# Minibinder mutants against Pseudomonadota MutT

Target, the DNA mismatch repair protein MutT: MRERRSARLFVVSPCRKVLLFRFVHKEGALAGHDHWATPGGGLEEGETFQVAAIRELREETGIQVSAVGESVANRRFPMLMPSGEMVISIEQYFVVRAQTQALSRSEWTAHETQVMADHHWWSADELRSTEKTVWPESIVAVLEAGVFESPTWNRALAP

Starting binder: MSYKELIELAREMTEKNLLLAMILYMILKSAYLAGRVQNGEITKEEGRLFREFMREFEEYMERLQ

Computed backbone of the complex, before any changes:
């Protein structure tokens, strides 16, 4: 199986919320998927995880940062691509503190436009009570581990 | 086969037949991401069991790199 590297982001606001996008797949191998997940995406050729995190953040949200810290979580799992290809997904997660909850969609790719149906800033209480499918499941643990409390939170935290 | 029975098979196969376990993981995850817990096709307990299996399986996958 081919390895596919992705950078994901816990984007947290001053209001103690995390940004999730709703992904709705109407066709292809993932047809019927409807879930909420962190921003992020696959590395482009020659990118580091950090460079990809910065690029994906800007493309999906309009938020620009000059750097991200060390990843706070890593995942490795088999994944089905929309194309039907099976890959080994390798994900690294980065925390970003947004200054506001304002977003820009001006740099969305065609793929993002087709599958990213909505966004919402979720509180920990909302995440604990929701019946919606939310991914990754560890989001609440990361938020409550002090991500909201540290103004310099870009360093690794155990989930 | 029920969702729970597939979880049990995938857990059993993790060290015996990794390819089968990966396929079962993707089937289980696809149903989970399709919102089948929220629409009642998968019980909340079955959803909890899948998330537990997922964590264990992903930890196993990490050890394989």
């Amino acid at each position: 199986m081919r390895e596919r590297r992705s950078a994901r982001l816990f984007v947290v606001s001053p209001c103690r919320k995390v940004l999730l996008f709703r992904f709705v797949h109407k066709e292809g191998a993932l047809a019927g998927h409807d879930h909420w997940a962190t921003p992020g995406g696959g590395l482009e050729e020659g990118e580091t995880f950090q460079v990809a995190a910065i690029r994906e953040l800007r493309e999906e949200t309009g938020i620009q940062v000059s750097a991200v810290g060390e990843s706070v979580a890593n995942r490795r799992f088999p994944m089905l691509m929309p194309s039907g290809e099976m890959v080994i997904s390798i994900e690294q997660y980065f925390v970003v503190r947004a200054q506001t909850q304002a977003l820009s969609r001006s740099e969305w790719t065609a793929h993002e436009t087709q599958v990213m149906a909505d966004h919402h800033w979720w509180s920990a209480d909302e995440l604990r009570s929701t019946e919606k499918t939310v991914w990754p499941e560890s989001i609440v643990a990361v938020l409550e581990a002090g991500v909201f409390e540290s103004p310099t939170w870009n360093r690794a935290l155990a989930p | 086969m029920s969702y729970k029975e597939l979880i049990e098979l995938a857990r059993e196969m993790t060290e015996k037949n990794l390819l089968l376990a990966m396929i079962l993981y993707m089937i289980l995850k696809s149903a989970y991401l399709a919102g089948r817990v929220q629409n009642g096709e998968i019980t909340k307990e079955e959803g909890r069991l899948f998330r537990e299996f997922m964590r264990e399986f992903e930890e196993y996958m990490e050890r394989l790199q």

None of these binders has been made or assayed, so all structures and binding effects are computed predictions.

1. If Met54Asn were made in helix 3 of the starting binder, binding would probably improve. Met54 lies against target Trp135 and Glu137, and the smaller, polar asparagine keeps the Trp135 contact. Binder Gln38 gains a hydrogen bond to the backbone of target Thr133 as binder Tyr32 loses one. Binder Met61 reaches target Pro78, while binder Tyr25 leaves target Phe77. With so many shifts, the source of the gain is uncertain. This mutant becomes the reference, the design on which the next mutation is made and judged.

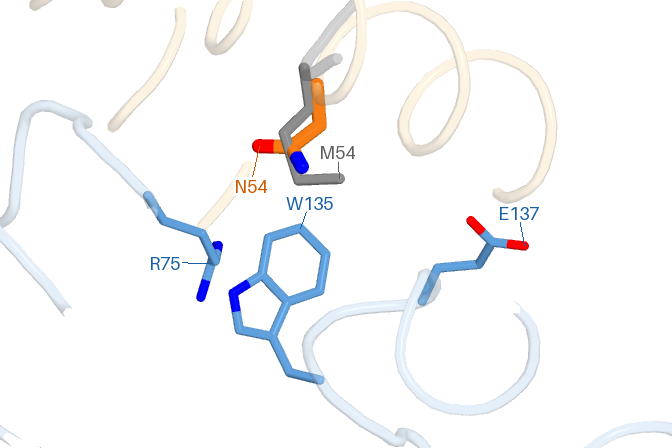
Met54Asn with target Arg75, Trp135 and Glu137, showing the old side chain in gray, the new one in orange and target residues in blue. Only one of the repeated predictions is pictured each time, with dashes for its possible hydrogen bonds; a bond that most other predictions lack is treated as absent in the text.

2. Met22Tyr, applied to helix 2 of the reference, is predicted to yield a looser binder. Tyrosine keeps the methionine's contacts with target Met1 and Pro78 and adds target Ile88, while binder Met61 gains target Phe77 and Ile88. These added contacts do not explain the decline, though a rigid ring may fit less comfortably than a flexible chain. Met22 stays.

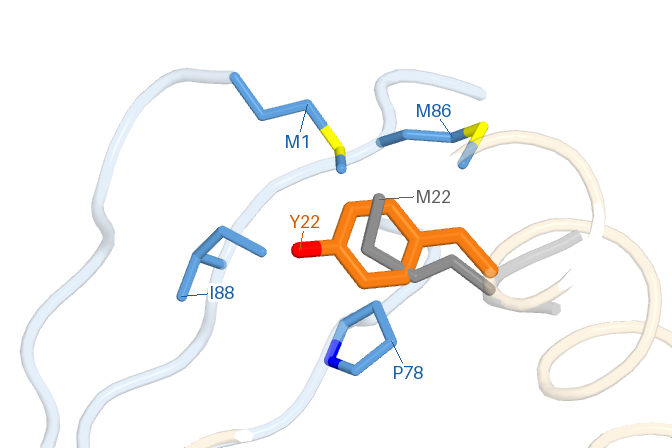
Met22Tyr with target Met1, Pro78, Met86 and Ile88.

3. In models of the complex, the Glu62Met mutant binds more favorably than the reference. Glu62, in helix 3, only grazes target Arg76, whereas methionine rests against both target Arg75 and Arg76. Arginine has a hydrocarbon stem beneath its charged tip, which may be why a flexible nonpolar partner suits this spot. The reference is now Met54Asn/Glu62Met.

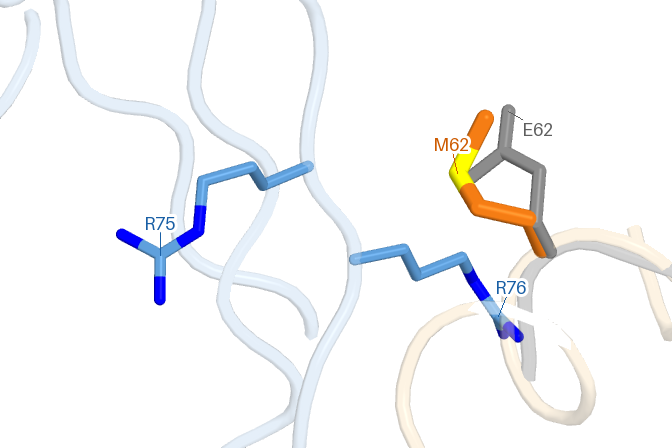
Glu62Met with target Arg75 and Arg76.

4. When Asn54His is introduced into the reference, predicted binding declines. In the current reference, Asn54 touches target Trp135 and also hydrogen-bonds to target Glu137. Histidine keeps only the tryptophan contact, suggesting that its ring cannot place a donor where the short amide does. Binder Tyr25 regains target Phe77, apparently without making up the loss. Asn54 is retained.

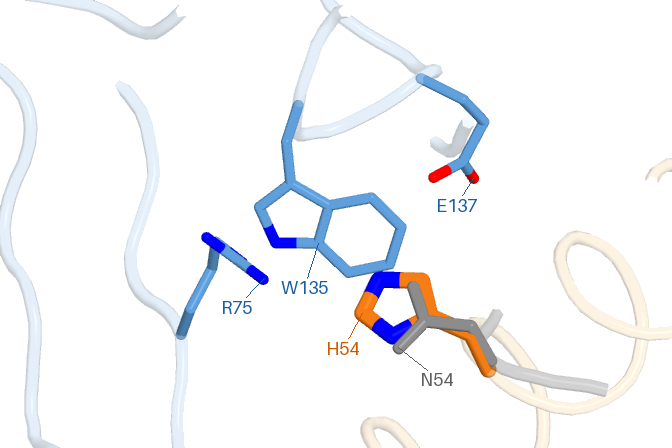
Asn54His with target Arg75, Trp135 and Glu137.

5. If Lys29Gln were made, binding would probably be stronger. Lys29, in helix 2, lies against target Trp135 but holds a positive charge near target Arg75. Neutral glutamine keeps the packing, removes the likely repulsion and hydrogen-bonds to the backbone of target Pro78. Binder Tyr25 recovers target Phe77, and binder Tyr32 its backbone hydrogen bond to target Thr133. These gains seem to outweigh binder Met26 leaving target Leu80 and binder Glu58 nearing the like charge of target Glu137. The reference becomes Lys29Gln/Met54Asn/Glu62Met.

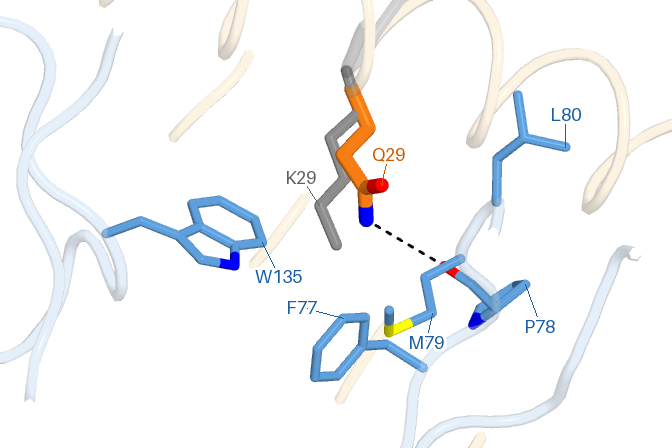
Lys29Gln with target Phe77, Pro78, Met79, Leu80 and Trp135.

6. Leu33Phe, applied to helix 2, is expected to give a weaker binder. Leucine sits among target His33, His35 and Trp135, with its backbone hydrogen-bonded to that of target Asp34. Phenylalanine preserves all this and also reaches target Thr133. However, binder Gln29 loses target Pro78 and Trp135, and binder Ala34 loses target His33, so the larger ring may displace its neighbors. Leu33 stays.

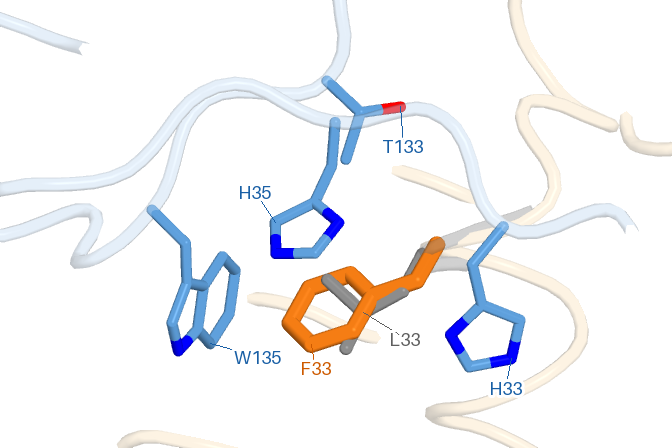
Leu33Phe with target His33, His35, Thr133 and Trp135.

7. In the computed complex, the Phe57Ile mutant binds less favorably than the reference. Phe57, in helix 3, rests on target Pro78, and aromatic rings often pair well with proline. The shorter, branched isoleucine makes no lasting contact with the target. Binder Tyr25 and Met62 also lose target Phe77 and Arg75, respectively, which suggests that the ring supports the surrounding packing. Phe57 is kept.

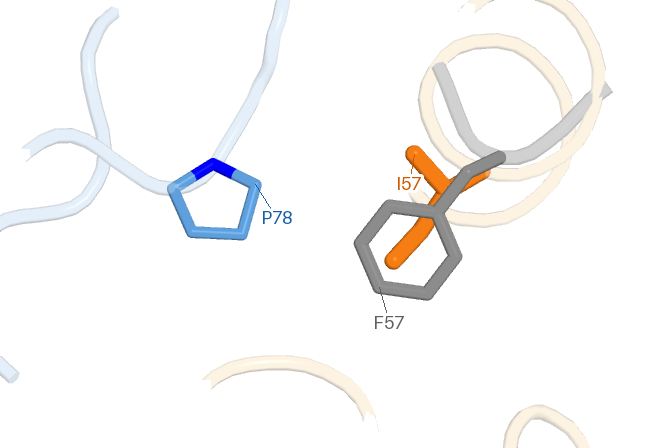
Phe57Ile with target Pro78.

8. When Asn39Ser is introduced, predicted binding holds about steady. The position lies in a binder loop, where neither side chain consistently reaches the target. Exchanging small polar residues there probably matters little to the interface, and the reference is unchanged.

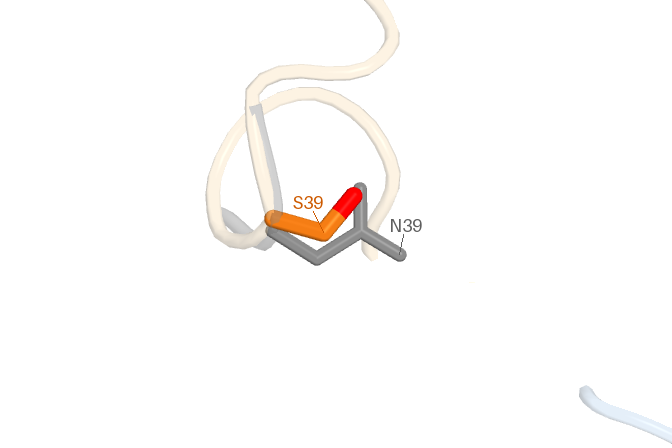
Asn39Ser, with no target residue near enough to draw.

9. If Phe50Ile were made, binding would probably be severely compromised. Phe50, in helix 3, lies against target Trp135, a contact that isoleucine fails to hold. Binder Asn54 also comes off that tryptophan, binder Gln29 loses its hydrogen bond to target Pro78, and binder Ala34 leaves target His33, although binder Met26 regains target Leu80. Hydrophobic character alone seems insufficient without the ring's reach and flat shape. The mutation is dropped.

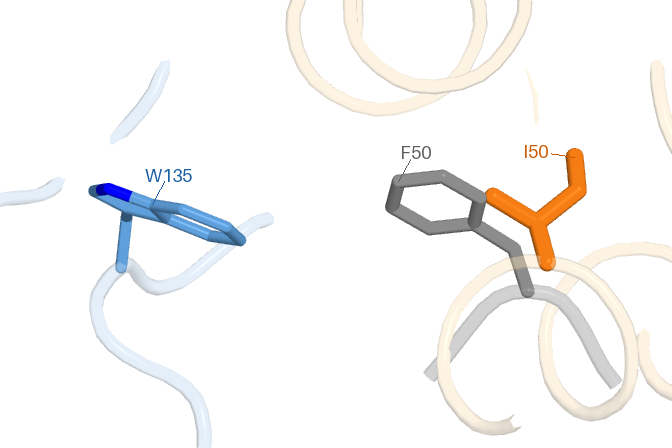
Phe50Ile with target Trp135.

10. Asn54Gln, applied to the reference, yields a binder predicted to be looser. Glutamine carries the same amide on a longer chain, and it keeps target Trp135 but loses both packing and hydrogen bonding with target Glu137. That glutamate instead forms a hydrogen bond with binder Tyr32 and a salt bridge with binder Arg51. Meanwhile, binder Phe50 leaves target Trp135, and binder Gln29 loses its bond to target Pro78. Side-chain length therefore appears to matter, and Asn54 stays.

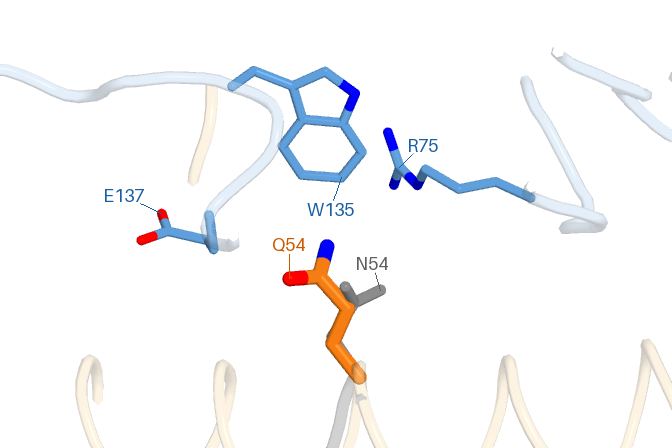
Asn54Gln with target Arg75, Trp135 and Glu137.

11. Modelled with the target, the Leu28Met mutant binds less favorably than the reference. Neither residue at this helix 2 position keeps in touch with the target, so the contacts offer no explanation. An effect on the binder's own packing is possible. Leu28 is retained.

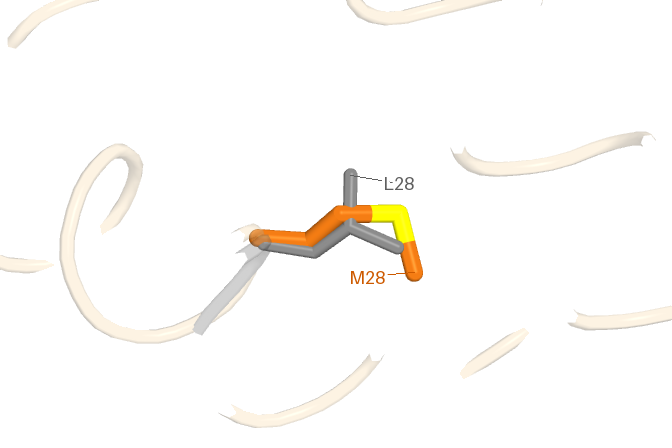
Leu28Met, with no target residue close enough to show.

12. When Ala31Glu is introduced into helix 2, computed binding is essentially unchanged. Neither side chain engages the target. The backbone hydrogen bond between binder Tyr32 and target Thr133 disappears at no evident cost, suggesting that it contributes little. The reference keeps Ala31.

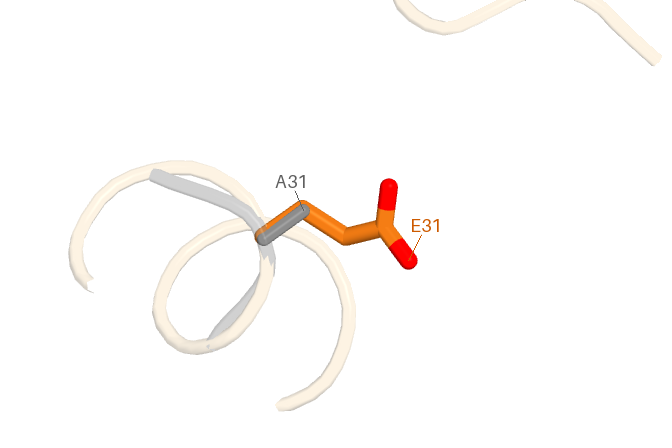
Ala31Glu, with no target residue within drawing range.

13. If Leu64Met were made, binding would probably stay much the same. Near the end of helix 3, both leucine and methionine merely brush target Arg76, so the exchange presumably has little to gain or lose. It is not carried forward.

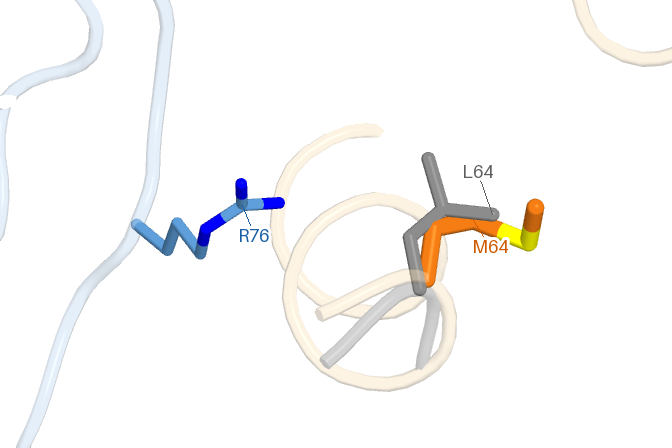
Leu64Met with target Arg76.

14. Phe50Ala, applied to the reference, is predicted to yield a far looser binder. Cutting the side chain back to a methyl group removes its contact with target Trp135. Binder Asn54 loses both that tryptophan and its hydrogen bond to target Glu137, and binder Gln29 loses its bond to target Pro78. Together with Phe50Ile, this suggests that the ring organizes a cluster of contacts around the tryptophan. Phe50 stays.

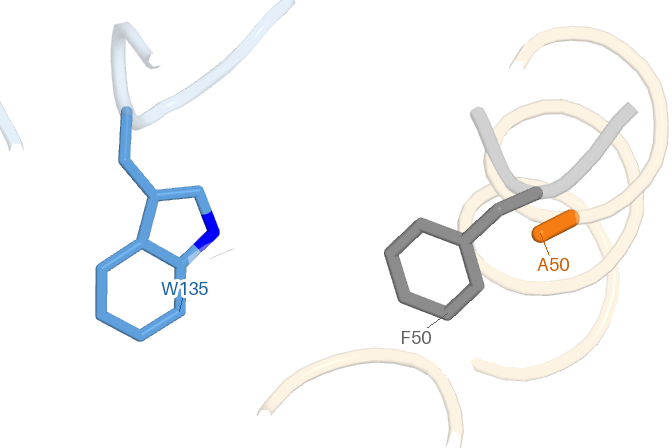
Phe50Ala with target Trp135.

15. In models of the complex, the Met62Glu mutant, which restores the starting residue, binds less favorably than the reference. Glutamate hydrogen-bonds to the backbone of target Arg76 but gives up methionine's packing against target Arg75 and Arg76, and it forms no salt bridge with either. As in mutant 3, nonpolar contact seems worth more here than an opposite charge. Met62 is kept.

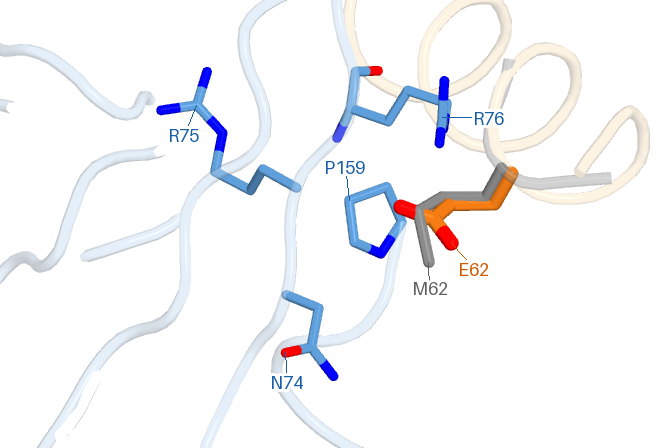
Met62Glu with target Asn74, Arg75, Arg76 and Pro159.

16. When Glu58Leu is introduced into helix 3, predicted binding falls sharply. Glu58 forms a salt bridge with target Arg75 and lies against target Phe77, although it is also near the negative charge of target Glu137. The mutant cannot be placed reliably on the target, so its contacts are unknown. Loss of the salt bridge is a plausible cause, and Glu58 stays.

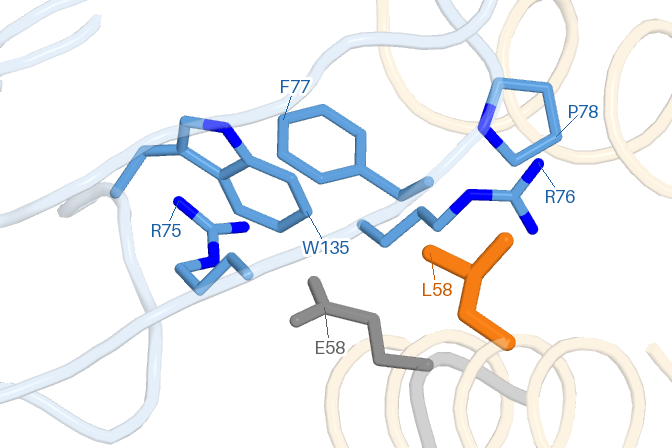
Glu58Leu laid onto the reference's pose, with target Arg75, Arg76, Phe77, Pro78 and Trp135.

The best design of the series is Lys29Gln/Met54Asn/Glu62Met, which is predicted to bind far better than the starting binder.

Final sequence: MSYKELIELAREMTEKNLLLAMILYMILQSAYLAGRVQNGEITKEEGRLFREFNREFEEYMMRLQ

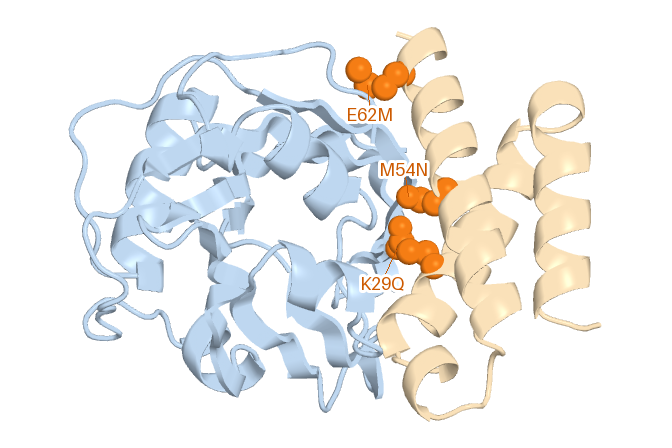
The whole final complex, with the target in pale blue, the binder in pale orange and the side chains that differ from the start as orange spheres.

The predictions favor a binder whose helices 2 and 3 cover both the target strand from Arg75 to Met79 and the target loop bearing Trp135 and Glu137. Binder Phe50 and Glu58 are the most sensitive positions tried, pointing to an aromatic ring against target Trp135 and an acid paired with target Arg75. The models also prefer a ring at binder position 57 against target Pro78, a neutral amide at 29 for that proline's backbone, a short amide at 54 for target Glu137, and methionine at 62 along target Arg75 and Arg76.

On the binder, the predictions argue against lysine at 29, glutamate at 62, longer or bulkier side chains at 54, and smaller aliphatic replacements for Phe50 or Phe57. They prefer Met22 and Leu33 to the aromatic residues tried there, even though those touch more of the target, and Leu28 to methionine despite its lack of direct contact. Binder positions 31, 39 and 64 tolerate the substitutions tried, with no predicted benefit.